Target: putative Se/S carrier protein-like domain-containing protein from Bacillota (possibly a single domain of it).

Target sequence: MKEKQFGVITFKSTHYAIKGDLIFKEHNINYRTIPTPREITRSCGLAIKFDLEDTDLVRDIIEKNQLTVEGIFKLIKDDQGYKAEKLN

Starting nanobody (VHH), numbered sequentially along the chain: QVQLVESGGGLVQPGGSLRLSCAASGINFKLVDVGWYRQAPGKQRELVARSSMTGRIDYADSVKGRFTISRDNDKSTVYLQMNSLKPEDTAVYYCNILTFTVDDDDEYESWGQGTQVTVSS

All structures and binding effects described here were computed, and none were measured.

## Candidate 1: positions 54 and 98

For T54→I in CDR2 and L98→P in CDR3, predicted affinity was reduced. Neither the starting nanobody nor this candidate had a reliable binding position, so contacts could not explain the drop. The starting sequence remained the working design.

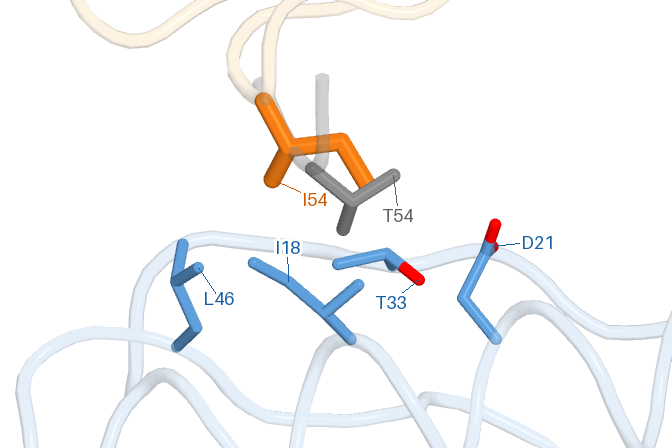
T54→I near target I18, D21, T33 and L46, with the old side chain gray, the new one orange and target residues blue. The close-ups each come from a single predicted structure, whose polar contacts are dashed; a bond that most other predictions lack is treated as absent in the text.

## Candidate 2: positions 56, 99 and 103

With R56→K in CDR2 and T99→E and D103→T in CDR3, the complex was expected to form less readily. The mutations kept a positive charge at 56 and moved a negative one from 103 to 99. The binder's placement was still uncertain, and all three were dropped.

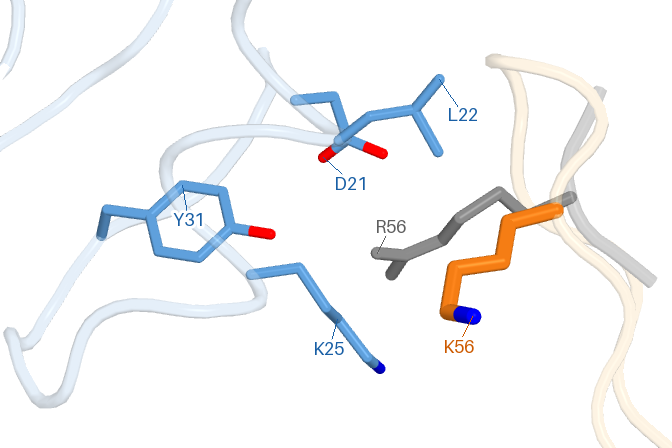
R56→K with target D21, L22, K25 and Y31.

## Candidate 3: positions 98 and 102

In silico, L98→F and V102→P lowered affinity for the target. They put an aromatic ring and a backbone-restricting proline into CDR3, but there was again no dependable model of the complex to interpret. Neither was kept.

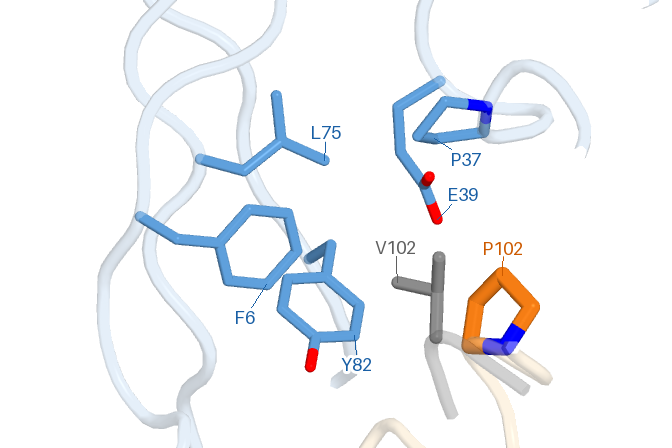
V102→P with target F6, P37, E39, L75 and Y82.

## Candidate 4: positions 53 and 105

With M53→Y in CDR2 and D105→S in CDR3, the binder appeared in the model to bind less tightly. A flexible side chain became a bulky ring and an acid was lost, though without a settled binding position neither could be blamed. The working design was unchanged.

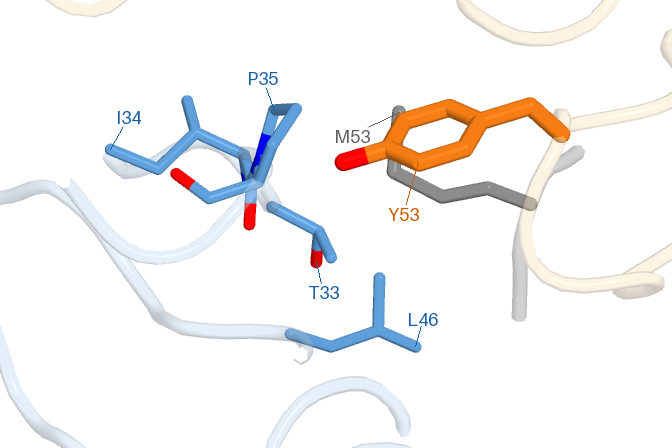
M53→Y with target T33, I34, P35 and L46.

## Candidate 5: positions 101, 104 and 107

For T101→L, D104→P and E107→D, all in CDR3, predicted affinity was greatly improved. The nanobody now took up a well-defined position, with all three new residues at R32 on a strand of the target. D107 formed a salt bridge with that arginine, P104 packed against it, and L101 grazed both it and target I34.

Proline may have stiffened the loop, and the shorter acid may have placed its charge better, but the contributions could not be separated. This candidate became the working design.

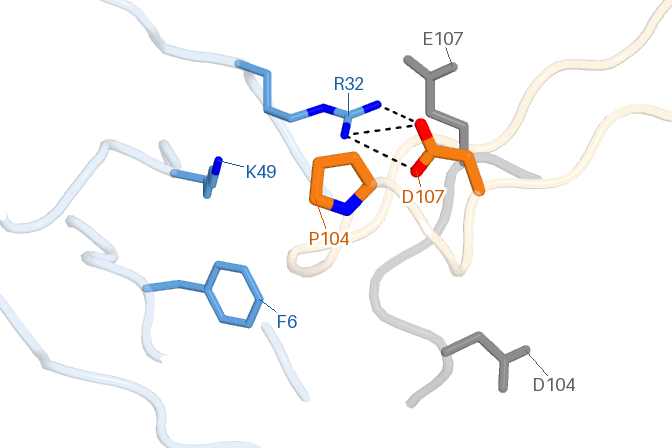
E107→D and D104→P with target F6, R32 and K49.

## Candidate 6: positions 53 and 101

With M53→Y and L101→D, the complex was expected to form much less readily. M53 had packed against target T33, I34 and L46. Tyrosine still rested on T33 and L46 and hydrogen-bonded to the backbone of T33 and I34, while D101 left target R32 and I34 for a hydrogen bond to target Y82.

Despite these and other new contacts, binder R56 lost its salt bridge to target D21, and binder D106 lost its hydrogen bond to Y82. The new bonds probably did not repay those losses. Both mutations were discarded.

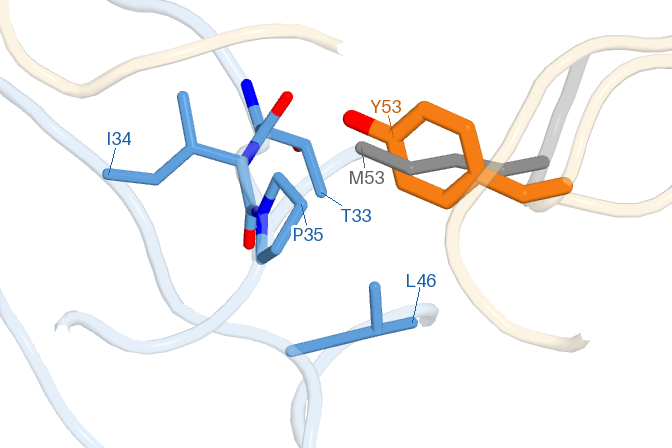
M53→Y beside target T33, I34, P35 and L46.

## Candidate 7: positions 54, 56 and 103

In silico, T54→R, R56→I and D103→W sharply lowered affinity, and the binder no longer had a reliable placement. In the working design, T54 packed against target D21 and T33, and R56 paired with D21 while lying against the like-charged K25 of the same helix. D103 formed salt bridges with target K4 and K77 and packed against them and F6.

Isoleucine and tryptophan cannot make salt bridges, so the candidate gave up charge pairing in two loops at once, a plausible cause. It was not kept.

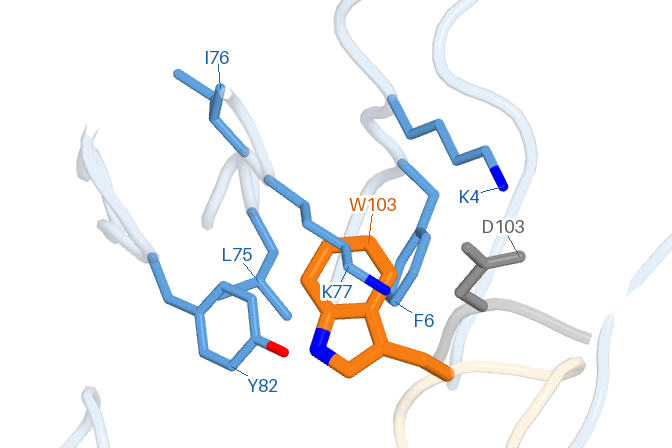
D103→W with target K4, F6, L75, I76, K77 and Y82.

## Candidate 8: positions 54, 101 and 104

With T54→V, L101→F and P104→V, the modelled binder bound far less tightly. Valine preserved threonine's packing against target D21 and T33, but F101 and V104 made no lasting contact, whereas their predecessors had both reached target R32.

The rest of CDR3 rearranged. Binder F100 moved from R32 to target F6 and I34, binder L98 met R32, and binder V102 lost target I34 and L75. This suggested that the loop's shape mattered more than added hydrophobic bulk. The working design stood.

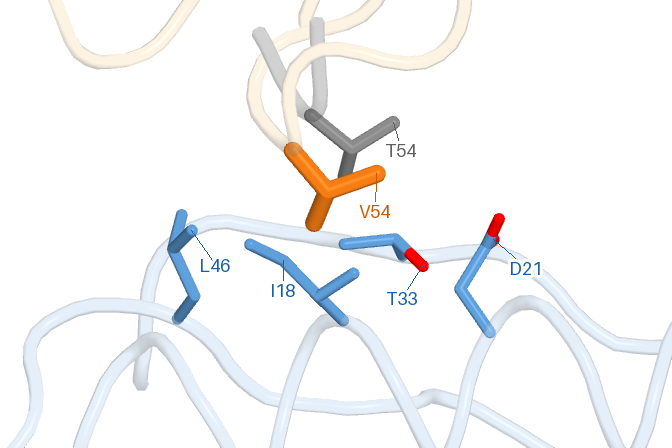
T54→V with target I18, D21, T33 and L46.

## Candidate 9: positions 100, 103 and 104

For F100→W, D103→S and P104→S, predicted affinity was severely compromised. F100 had lain against target R32, while the larger tryptophan packed on target F6, I34 and Y82, and the binder shifted. Neither serine held a steady contact, so the salt bridges to target K4 and K77 and the proline's packing on R32 were gone.

Binder V102 also lost target F6, I34 and L75, possibly because tryptophan competed for the same hydrophobic patch. None of these mutations was carried forward.

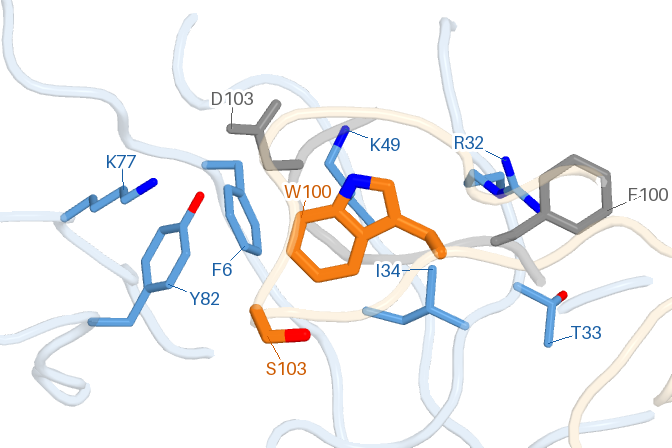
F100→W and D103→S with target F6, R32, T33, I34, K49, K77 and Y82.

## Candidate 10: positions 53 and 99

With M53→L and T99→V, the complex was expected to form more readily. Leucine packed against the same target residues as methionine (T33, I34 and L46), and position 99 had no lasting contact before or after. In CDR1, binder L31 picked up target G45.

Such similar contacts explained little. Leucine, being less flexible, may have filled the site at a lower entropic cost, or valine may have helped indirectly. Both entered the working design.

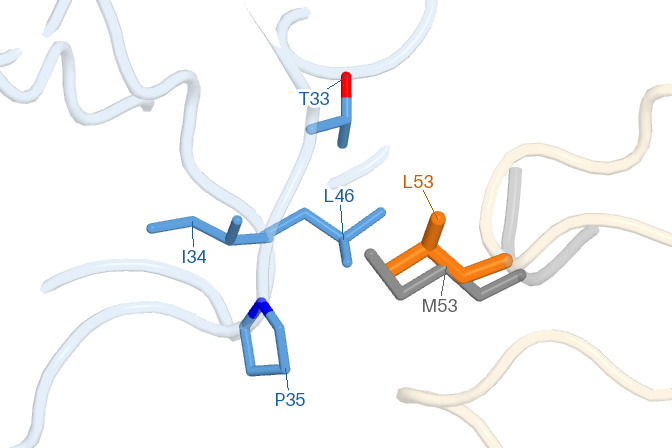
M53→L with target T33, I34, P35 and L46.

## Candidate 11: positions 54, 56 and 107

In silico, T54→R, R56→N and D107→I greatly lowered affinity and left the binder's position uncertain. T54 had hydrogen-bonded to target D21, R56 had formed a salt bridge with it, and D107 had paired with target R32.

Neutral asparagine and isoleucine could replace neither charge. As in candidate 7, an arginine at 54 did not compensate, perhaps because it was too long for a place that threonine had fitted. The mutations were dropped.

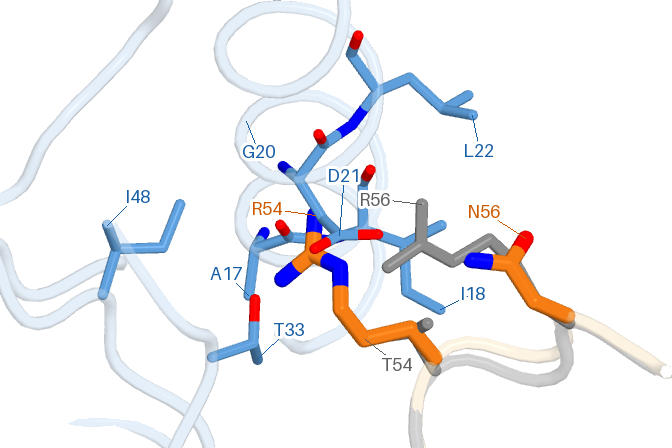
T54→R and R56→N laid onto the working design's pose, with target A17, I18, G20, D21, L22, T33 and I48.

## Candidate 12: positions 54, 103 and 104

With T54→S, D103→G and P104→F, the binder was predicted to bind much less tightly and had no well-defined placement. Serine kept a hydroxyl that might reach target D21, but lacked threonine's methyl for packing. Glycine removed the acid that bridged target K4 and K77, and phenylalanine replaced the proline lying against target R32.

Adding a glycine while removing a proline may also have loosened CDR3. The working design was retained.

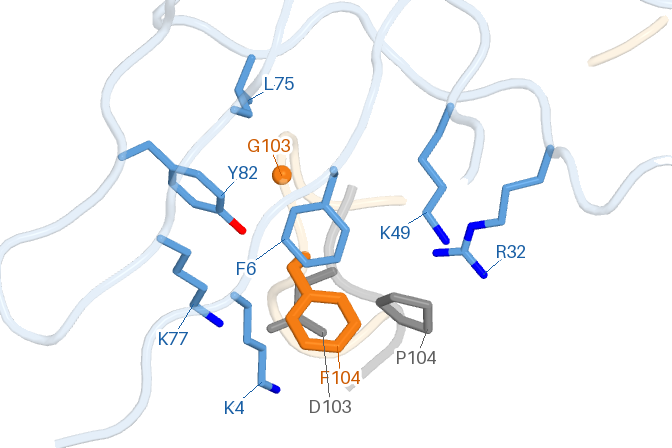
P104→F and D103→G laid onto the working design's pose, with target K4, F6, R32, K49, L75, K77 and Y82.

## Candidate 13: positions 56, 100 and 107

For R56→Y, F100→L and D107→S, predicted affinity was reduced. Tyrosine still packed against target K25 and removed the like-charge pairing there, but gave up the salt bridge to target D21. Leucine lay against target R32 as phenylalanine had, whereas serine only brushed the arginine that D107 had paired with. Binder L31 also lost target G45.

The two missing salt bridges probably outweighed any relief from repulsion, and the candidate was set aside.

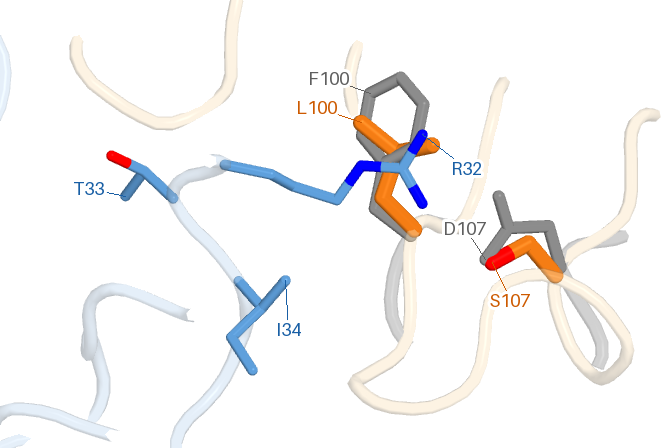
F100→L and D107→S with target R32, T33 and I34.

## Candidate 14: positions 34, 100 and 108

With V34→A in CDR1 and F100→P and Y108→E in CDR3, the complex was expected to form more readily. Position 100 moved from target R32 to pack against target I34 and P35, and binder L53 also reached P35. Binder L31 lost target G45, and D103 stopped packing on target K77 but kept their salt bridge.

Proline may have both shaped the loop and fitted this nonpolar stretch. Binder positions 34 and 108 had no steady target contact before or after, though indirect effects remained possible. All three mutations joined the working design.

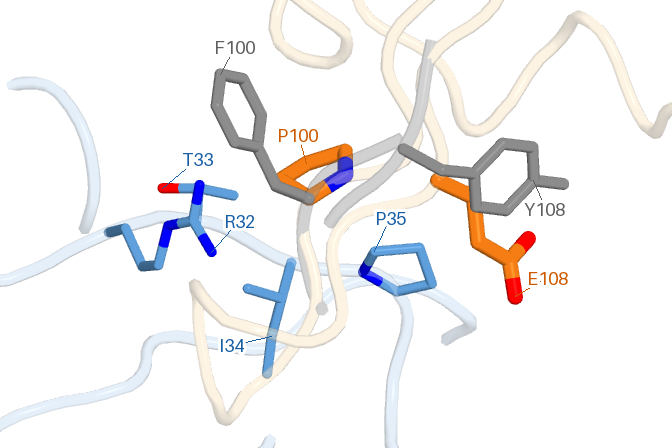
F100→P and Y108→E with target R32, T33, I34 and P35.

## Candidate 15: positions 100, 103 and 105

In silico, P100→L, D103→S and D105→E lowered affinity. Leucine left target I34 and P35 for R32. Serine lost the salt bridges to target K4 and K77 and only skimmed F6, while E105 preserved the pairing that D105 had with K4.

Binder L31 regained target G45, but L53 lost target T33, and binder V102 and D106 both lost target Y82. The changes at 100 and 103 seemed likelier causes than the exchange of acids. The working design stayed as it was.

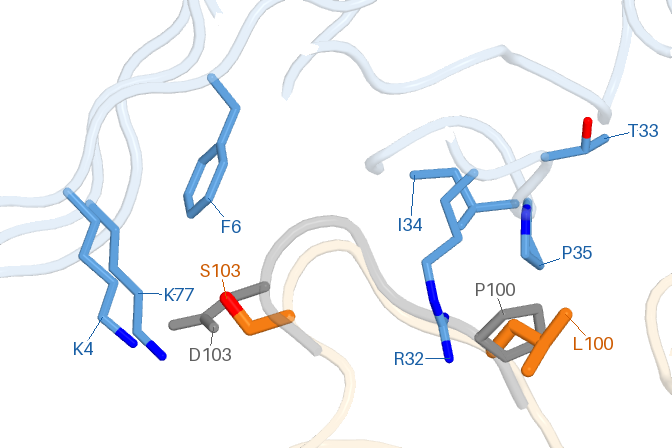
P100→L and D103→S with target K4, F6, R32, T33, I34, P35 and K77.

## Candidate 16: positions 53 and 99

With L53→Y and V99→T, the modelled binder bound far less tightly. Tyrosine hydrogen-bonded to the backbone of target I34 and kept packing on I34 and L46, but lost leucine's contacts with target T33 and P35. Position 99 grazed P35 either way. Binder P100 lost P35 too, although D103 regained packing on target K77.

Tyrosine at 53 had now featured in three weaker candidates, always with another mutation, suggesting that its ring suited the site poorly. Neither mutation was kept.

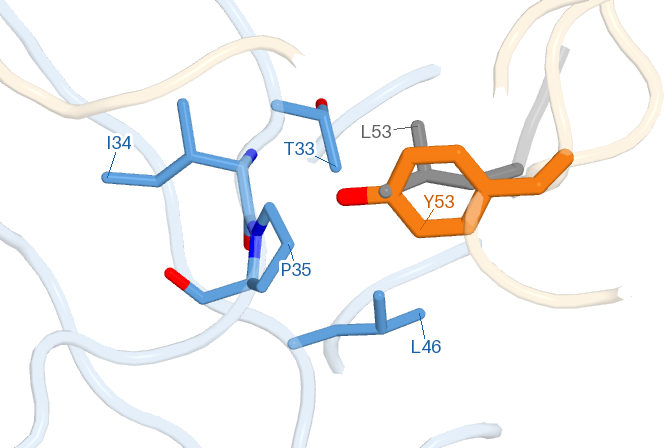
L53→Y with target T33, I34, P35 and L46.

## The resulting design

Candidate 14 was the best overall, with a confidently modelled interface and far stronger predicted binding than the start. It carried V34→A, M53→L, T99→V, F100→P, T101→L, D104→P, E107→D and Y108→E.

Final sequence: QVQLVESGGGLVQPGGSLRLSCAASGINFKLVDAGWYRQAPGKQRELVARSSLTGRIDYADSVKGRFTISRDNDKSTVYLQMNSLKPEDTAVYYCNILVPLVDPDDDEESWGQGTQVTVSS

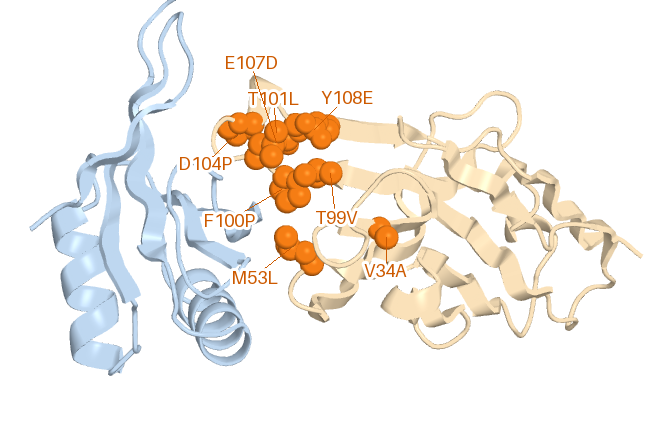
The whole final complex, with the target pale blue, the binder pale orange and side chains that differ from the start as orange spheres.

## What the target wanted

Because mutations always came in groups, these preferences were inferences. The predictions favored an acidic CDR3 facing the target's basic residues: D103 with K4 and K77, D105 with K4, D106 with K77 and Y82, and D107 with R32. In CDR2, they favored a small hydroxyl-bearing threonine at 54 and an arginine at 56, both engaging target D21, even with K25 nearby.

For packing, they favored compact nonpolar side chains. Binder L53 covered target T33, I34, P35 and L46, with binder P100 on I34 and P35 and binder L31 on P35. Binder V102 sat among target F6, I34, K49, L75 and Y82. Binder P104 lay against target R32, which also hydrogen-bonded to the backbone of binder L101.

The predictions argued against neutralizing binder positions 56, 103 or 107, replacing T54 or either CDR3 proline, and introducing tyrosine at 53, tryptophan at 100, or aspartate or phenylalanine at 101.